Engineer: What surface does this nanobody cover on its target, an Ecp2 effector domain-containing protein from Fusarium?

Target: MKFTTIFAAAALTLTVSAKSPLPPSRPLLEGTVNSDRDCKRAITKWTIDENAHDRCVIFDEELEGVEDYAVKSLKVDALNNDKCGLWVYSDHGCHMAAHRVEPKTCVVADRWGWRSYAIFCL

Starting binder: QVQLVESGGGLVQAGGSLRLSCAASGFTDSIILMAWFRRAPGKEREFVAAITLSGGRTWYTDSVKGRFTISRDHAKNTVSLQMNSLRPEDTAVYYCATHTLLGPGFYWGQGTRVTVSA

Computed backbone of the complex, before any changes:
């Protein structure tokens, strides 16, 4: 014998806003790559997130609007992890003319330009 | 500062094998990457192999892939280069190098000579 079952589902429907404020993310590196030798004529901004390390990155392949040999200087405003270092190189393989980049310093390339970079972290 | 000392160089016949070692001392906790470069007589120094100390990732120049193996002993701050199937073209002074968080560019060892006779 079945009684008429009234299903009163009090479904508490949470309307989830798609626009939750998230904490500001902080890229590992912020800076510019420049076409002049004095960090005054930016080609593009240079940003890398926290998980982009331990690889050789080729500037003209990774950064929009950057041609090979075009990066004549670069400057980073911050390297947001004191366990990491940033190096720039004059070849595509992260081998030649290695130079460690200090924040807030304009780093001027040799005749061939800066062509690759790597971030290595402890 | 970091000091790097290479060892294991010598004379070997073509087709033979040799194992180079690089021992690091000083502020070794700051080392991030260790690498081998070589310089043949009359030529510029060229990259051979590298290894990250955090993730153990390795890279090789094309001419040594499949023949050379870079490896690391974490406990001894030592990096080795196993060189197999050696060719006369591998004759060079081999240099150990490192990136650290304490200084610019690469830090370099003094080199060890490898001679591969025909």
């Amino acid at each position: 014998m079945k009684f008429t079952t009234i299903f009163a589902a009090a479904a508490l429907t949470l309307t989830v806003s798609a626009k939750s404020p998230l904490p500001p993310s902080r890229p590992l590196l912020e800076g510019t790559v420049n076409s002049d030798r004095d960090c005054k004529r930016a080609i593009t901004k240079w940003t890398i997130d926290e998980n982009a390390h331990d690889r050789c990155v080729i500037f003209d392949e990774e950064l929009e609007g950057v041609e090979d040999y075009a990066v004549k200087s670069l400057k980073v405003d911050a390297l947001n992890n004191d366990k990491c270092g940033l190096w720039v190189y004059s070849d595509h393989g992260c081998h030649m003319a290695a130079h460690r980049v200090e924040p807030k310093t304009c780093v001027v390339a040799d005749r061939w330009g800066w062509r690759s970079y790597a971030i290595f972290c402890l | 500062q970091v000091q790097l000392v290479e060892s294991g160089g010598g004379l070997v016949q073509a087709g033979g094998s040799l194992r180079l070692s690089c021992a690091a001392s000083g502020f070794t906790d700051s080392i991030i990457l260790m690498a081998w470069f070589r310089r043949a007589p009359g030529k510029e120094r060229e990259f051979v192999a590298a290894i990250t100390l955090s993730g153990g990732r390795t890279w090789y120049t094309d001419s040594v892939k499949g023949r050379f193996t870079i490896s690391r002993d974490h406990a001894k701050n030592t990096v080795s280069l196993q060189m197999n199937s050696l060719r006369p073209e591998d004759t060079a002074v081999y240099y150990c190098a490192t990136h650290t968080l304490l200084g610019p560019g690469f830090y370099w060892g003094q080199g060890t000579r490898v001679t591969v006779s025909a």

Analyst: It covers a patch of strands bearing target Trp87, Tyr89 and Phe120, bordered by loops carrying Asp54, Arg100 and Leu122. Binder Ile32 in CDR1 and His99 and Leu101 in CDR3 lie across it, while CDR2 sits by target Asp54. Numbering runs sequentially along each chain, without an antibody scheme. Every structure and outcome here is computed, not measured.

Engineer: The first round is G55H/G105E. Does it bind better or worse than the start?

Analyst: Neither; predicted binding is about the same, so the start remains the incumbent. In CDR2, binder His55 hydrogen-bonds to target Asp54 where glycine had no steady contact, and binder Ser54 bonds to it too. In CDR3, Glu105 loses glycine's faint contacts. The effects may cancel, or both may be small.

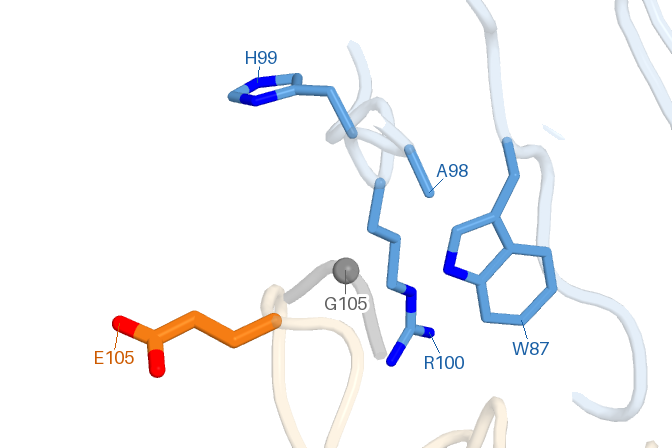
G105E near target Trp87, Ala98, His99 and Arg100, with the old side chain gray, the new one orange and target residues blue. Here and below, any dashes link polar atoms that lie close in one sampled model; the text counts only contacts that most of the models share.

Engineer: What does T52R/L101V do to the bound state?

Analyst: It is predicted to destabilise it. Binder Thr52 rests against target Asp54 and Phe120, and binder Leu101 against target Lys83, Cys84 and Leu122. The variant cannot be placed reliably, but arginine may crowd the first site, or valine may fall short of the second.

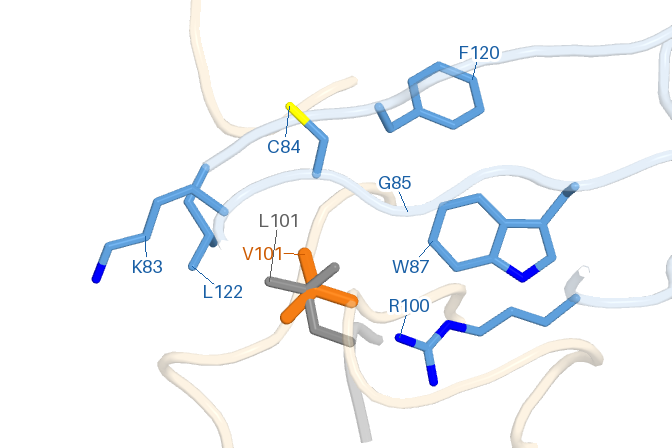
L101V laid onto the incumbent's pose, near target Lys83, Cys84 and Leu122.

Engineer: Does L101V/L102D gain or lose affinity?

Analyst: It loses predicted affinity, and its pose is uncertain. Besides shortening binder Leu101, it replaces CDR3 Leu102, which only grazes target Arg100. An aspartate near that arginine looks attractive, but any attraction seems too little to rescue the pair.

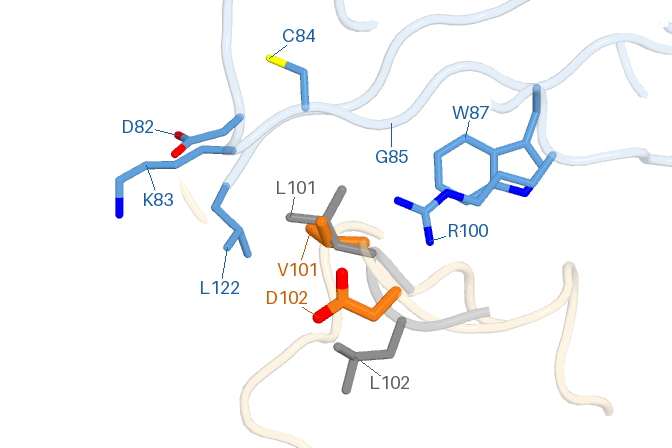
L101V/L102D near target Lys83, Cys84, Arg100 and Leu122.

Engineer: Would L101D/G103W be a better binder to order?

Analyst: No, binding is expected to drop. With no dependable pose, I can only infer why: aspartate puts charge where binder Leu101 supplies nonpolar packing, and tryptophan adds bulk where CDR3 Gly103 brushes target Arg100.

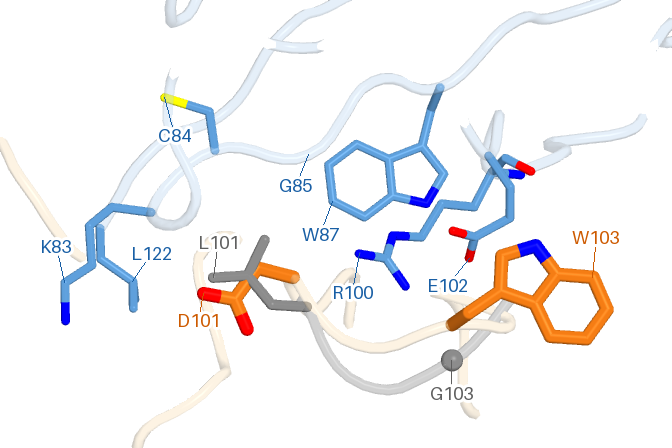
L101D/G103W laid onto the incumbent's pose, near target Lys83, Trp87 and Arg100.

Engineer: How does R57G/F106P affect the complex?

Analyst: The modelled complex is destabilised, with no trustworthy pose. In CDR2, Arg57 lies against target Asp54 and hydrogen-bonds to its backbone, while CDR3 Phe106 meets target Ala98. Glycine removes the first side chain, and proline may distort the loop at the second.

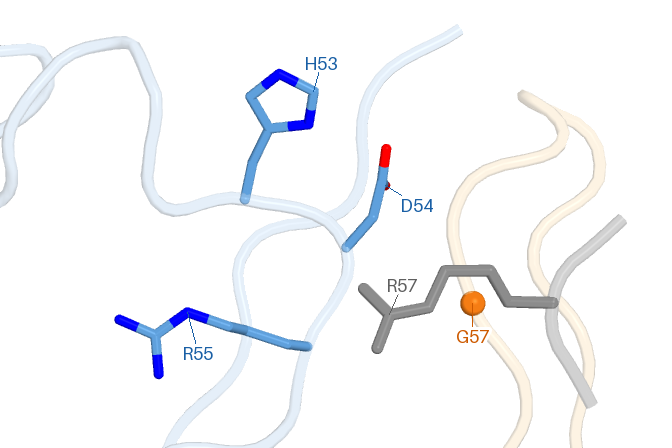
R57G near target His53, Asp54 and Arg55.

Engineer: Does affinity rise or fall with L33F/T52S?

Analyst: Predicted affinity falls. Binder Leu33 in CDR1 and Thr52 in CDR2 both touch target Phe120. The new contacts are uncertain, but phenylalanine may be too large there, or threonine's methyl group may be missed.

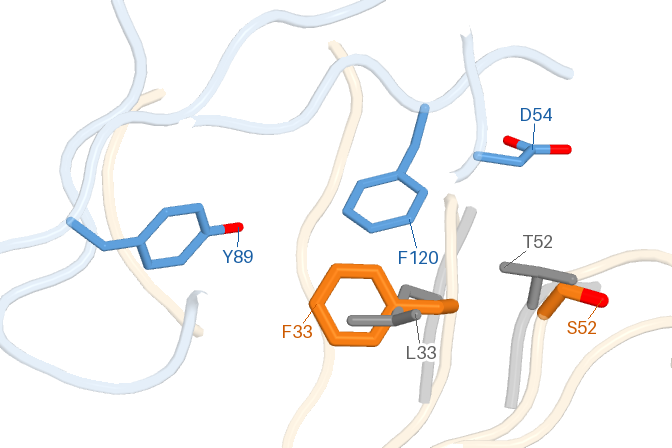
L33F/T52S laid onto the incumbent's pose, near target Asp54, Tyr89 and Phe120.

Engineer: Is T52K/L101Q better or worse than the incumbent?

Analyst: Worse; computed binding drops, and no clear pose emerges. Lysine could in principle pair with target Asp54, but may not fit where the compact binder Thr52 sits. Glutamine makes the packing side chain at binder position 101 polar. Either could be responsible.

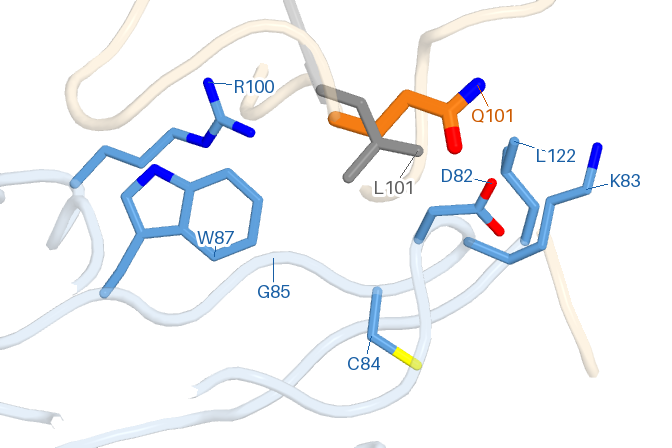
L101Q laid onto the incumbent's pose, near target Lys83, Cys84 and Leu122.

Engineer: What is the impact of I31L on the bound state?

Analyst: It is destabilised in the prediction. CDR1 Ile31 only skims target Leu122, yet the leucine variant has no reliable placement. The contacts do not explain this.

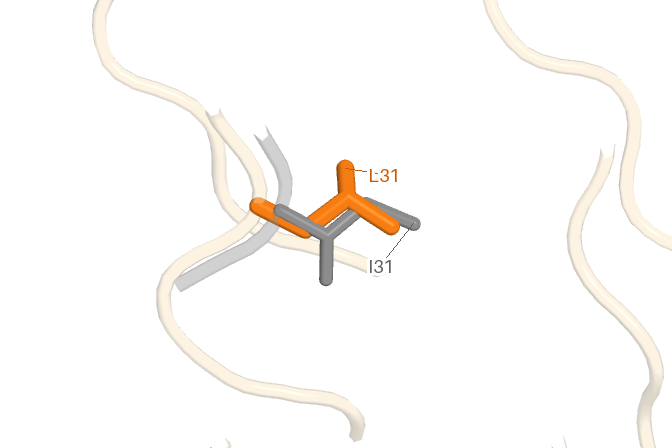
I31L laid onto the incumbent's pose, with no target residue close enough to draw.

Engineer: Does L53R/G55R lose or gain affinity?

Analyst: It makes a large predicted gain and becomes the incumbent. Neither CDR2 position had a steady contact before. Now binder Arg53 leans on target Leu122, while binder Arg55 lies along target His53 and Asp54, hydrogen-bonding to the first by its side chain and the second by its backbone. Binder Thr52 also gains a bond to target Asp54, though binder Arg57 stops packing there. Long, positive side chains plausibly suit this edge and its aspartate, but the two changes share the credit.

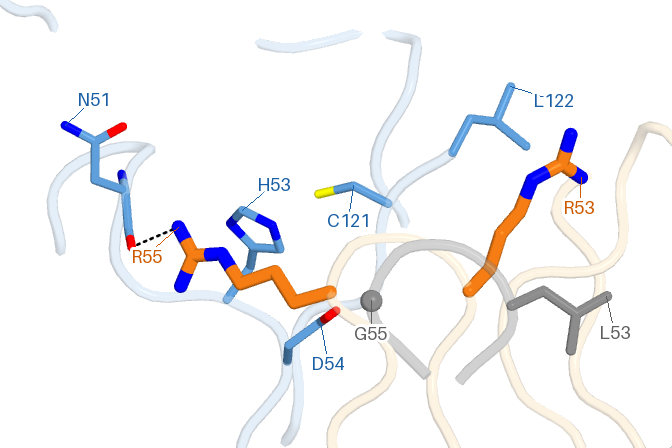
L53R/G55R near target Asn51, His53, Asp54 and Leu122.

Engineer: On that incumbent, does R55G/L102Y bind better or worse?

Analyst: Worse, by the prediction. Glycine gives up binder Arg55's contacts, and binder Thr52 loses its bond to target Asp54, which probably explains the drop. Binder Tyr102 only grazes target Asp82 and Arg100, and a bond gained between binder His99 and target Trp87 does not compensate.

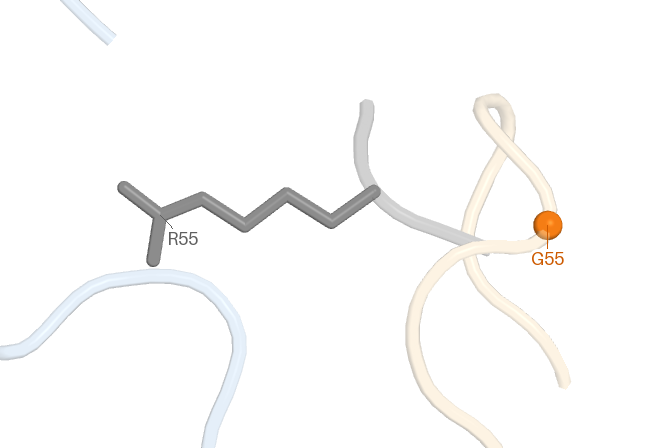
R55G with the old binder laid onto the new pose and no target residue close enough to draw.

Engineer: How does the bound state respond to I31Y/G103Q?

Analyst: It is predicted to be less stable. Binder position 31 still just brushes target Leu122, and binder position 103 target Trp87 and Arg100. The extra bulk adds no firm contact, and the cause of the loss is unclear.

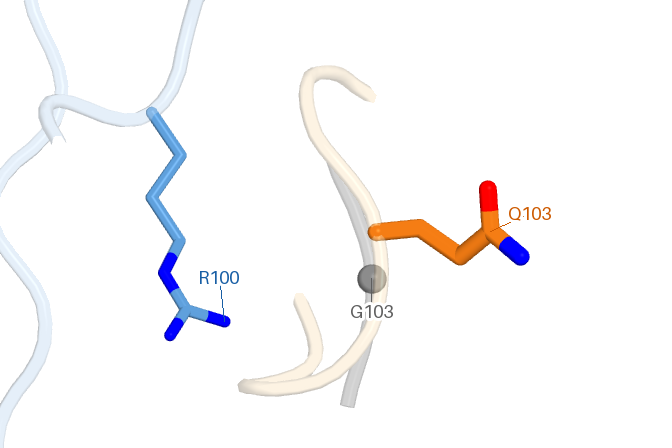
G103Q near target Arg100.

Engineer: Is affinity gained or lost with H99L?

Analyst: Predicted affinity is gained, and the change carries forward. In CDR3, His99 packed against target Trp87 and Phe120 and hydrogen-bonded to Tyr89. Leucine gives up the bond, keeps both ring contacts and adds target Ala98. Framework Phe37 now meets target Met96, and the backbone of binder Gly103 bonds to target Arg100. This aromatic patch appears to value nonpolar fit above that lost bond.

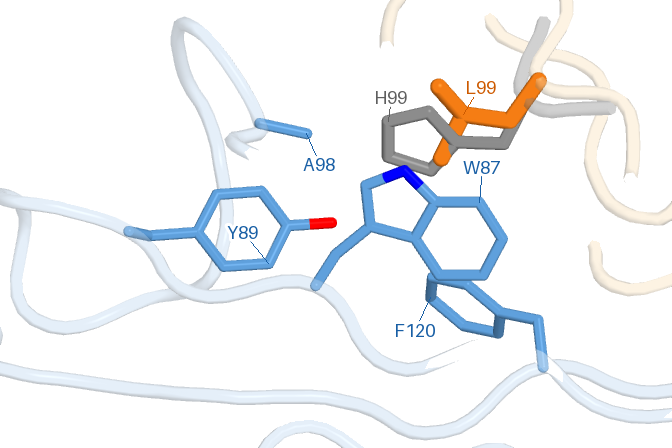
H99L near target Trp87, Tyr89, Ala98 and Phe120.

Engineer: Does R55G/P104A improve binding or weaken it?

Analyst: Predicted binding drops sharply. CDR3 Ala104 keeps proline's backbone bond to target Trp87, whereas binder Gly55 loses the hold on target His53 and Asp54, and binder Thr52's bond goes too. That points to the missing arginine, although losing proline's rigidity may contribute.

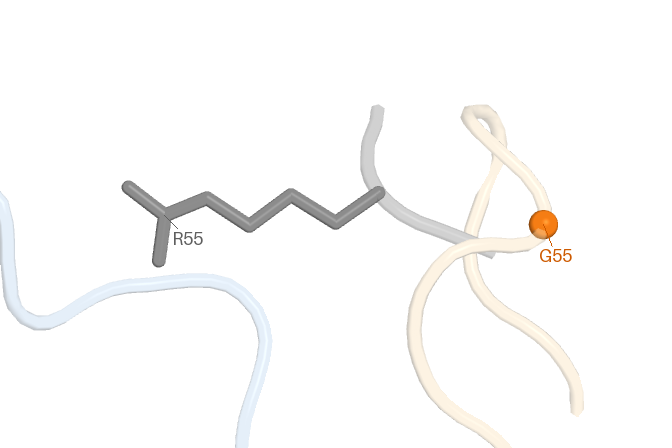
R55G with the old binder laid onto the new pose and no target residue near enough to show.

Engineer: How would you characterise the bound state with R53M/L101D?

Analyst: As strongly destabilised in the model, with no credible pose. Binder Arg53 and Leu101 both touch target Leu122, so that site is disturbed from two sides. Burying aspartate in place of leucine is probably costly, but methionine's share cannot be separated.

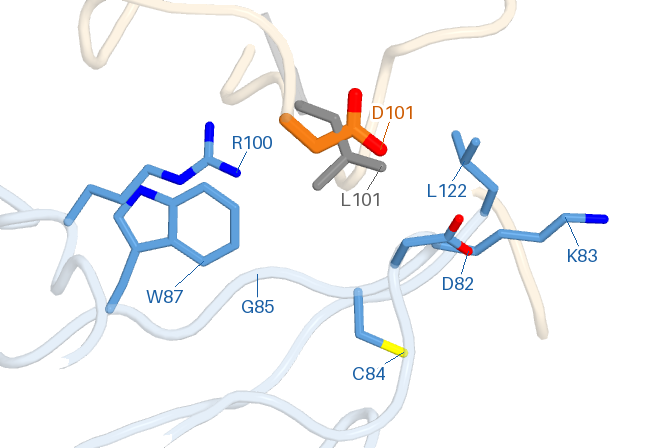
L101D laid onto the incumbent's pose, near target Asp82, Lys83, Cys84 and Leu122.

Engineer: Which way does affinity move with I32L/F106Y?

Analyst: It is predicted to rise, making this the incumbent. CDR1 Leu32 keeps isoleucine's partners, target Trp87, Phe120, Cys121 and Leu122. CDR3 Tyr106 lightly touches target Tyr89, His95 and Ala98, where phenylalanine only brushed Ala98. The backbone of binder Thr100 gains a bond to target Arg100. A subtly better fit is plausible, from either change or both.

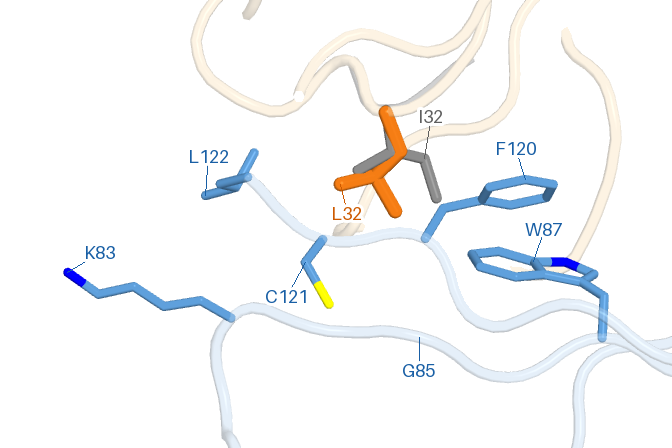
I32L near target Trp87, Phe120, Cys121 and Leu122.

Engineer: If I order L99E, should I expect better or worse binding?

Analyst: Expect far worse binding. Binder Glu99 keeps contact with target Trp87 but loses Ala98 and Phe120, and binder Pro104's backbone bond to target Trp87 disappears. A carboxylate probably pays heavily for shedding water against this nonpolar patch.

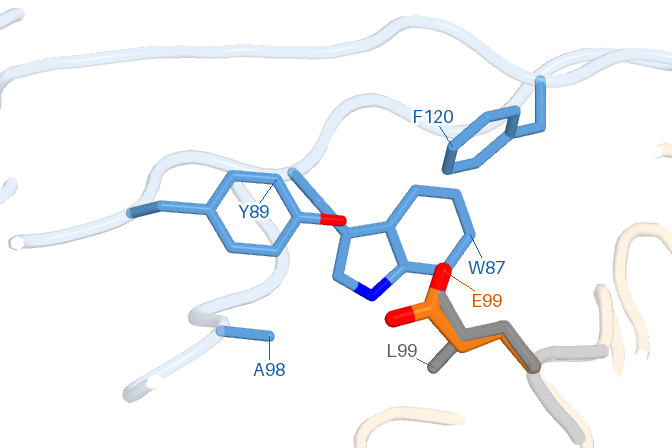
L99E near target Trp87, Tyr89, Ala98 and Phe120.

Engineer: What does R55K/L101Y do to the complex?

Analyst: It destabilises the predicted complex. Binder Lys55 keeps much of arginine's contact, including a bond to the backbone of target Asn51, but loses the bonds to target His53. Binder Tyr101 trades target Cys84 for Asp82, bonding to its backbone. Binder Thr100 and Pro104 lose their backbone bonds, suggesting that CDR3 shifts. Either change could carry the cost.

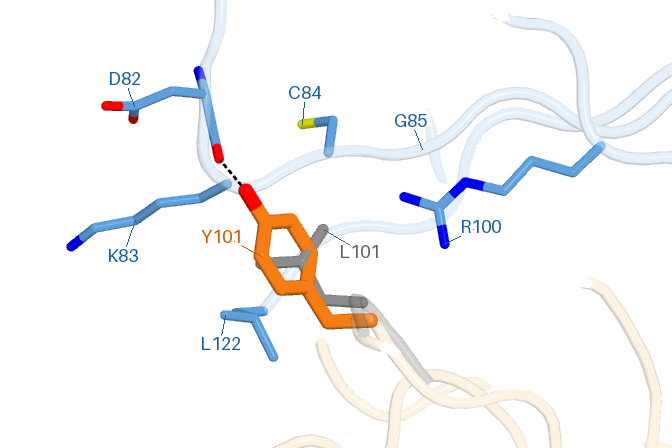
L101Y near target Asp82, Lys83, Cys84 and Leu122.

Engineer: Does L99I gain or lose affinity?

Analyst: Neither gain nor loss is predicted, so the incumbent stays. Binder Ile99 keeps target Trp87 and Phe120 but misses Ala98. Binder Thr100 loses its backbone bond to target Arg100, while binder Pro104 gains one there and binder Ser54 gains one to target Asp54. Either branched nonpolar side chain seems to serve.

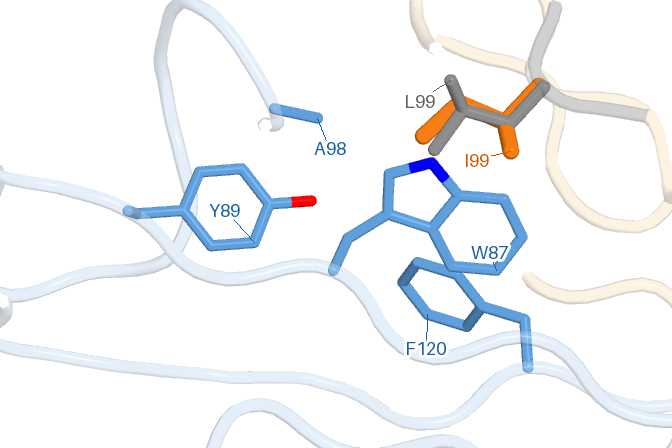
L99I near target Trp87, Tyr89, Ala98 and Phe120.

Engineer: Does L32D/L101F bind better or worse?

Analyst: Far worse in the prediction, and its placement is unresolved. Aspartate puts charge where binder Leu32 nestles among target Trp87, Phe120 and Leu122, and phenylalanine may overfill binder Leu101's site. This round cannot tell those effects apart.

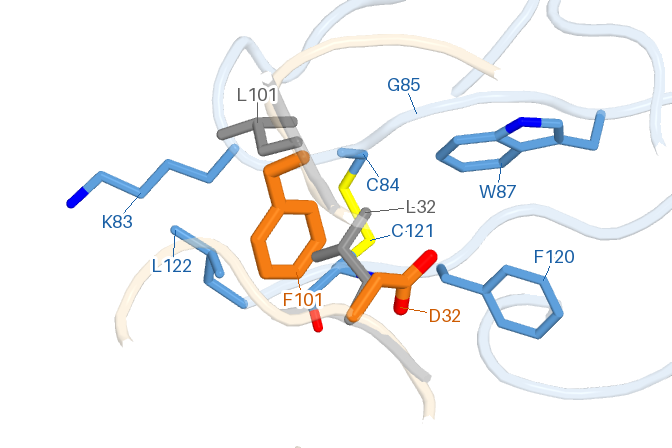
L32D/L101F laid onto the incumbent's pose, near target Lys83, Trp87, Phe120 and Leu122.

Engineer: Which design comes out best overall?

Analyst: The one carrying I32L/L53R/G55R/H99L/F106Y. It is predicted to bind far better than the start, with a confidently modelled interface.

Its sequence: QVQLVESGGGLVQAGGSLRLSCAASGFTDSILLMAWFRRAPGKEREFVAAITRSRGRTWYTDSVKGRFTISRDHAKNTVSLQMNSLRPEDTAVYYCATLTLLGPGYYWGQGTRVTVSA

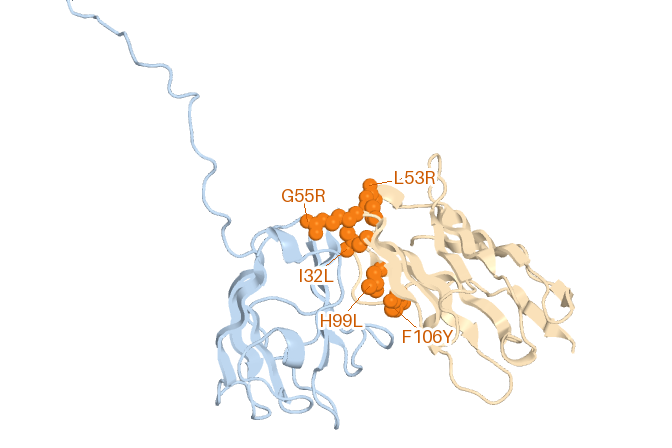
The whole final complex, with the target pale blue, the binder pale orange and side chains that differ from the start as orange spheres.

Engineer: What does this target want from a binder?

Analyst: The predictions favor branched nonpolar side chains over target Trp87, Phe120 and Leu122: leucine at binder position 32, leucine or isoleucine at 99, and leucine at 101. Every variant replacing binder Leu101 fares worse, though each carries a second change. The CDR3 backbone adds hydrogen bonds to target Arg100 and Trp87, and tyrosine is accommodated at binder position 106.

At the polar edge, they favor arginine at binder position 55, reaching target Asn51, His53 and Asp54, with binder Thr52 kept and binder Arg53 lying against target Leu122. They disfavor acidic side chains on the nonpolar patch, most clearly at binder position 99 and probably at 32 and 101. They also argue against trading binder Arg55 for glycine, putting long charged side chains at 52, or assuming that a lightly touching residue such as binder Ile31 is free to change.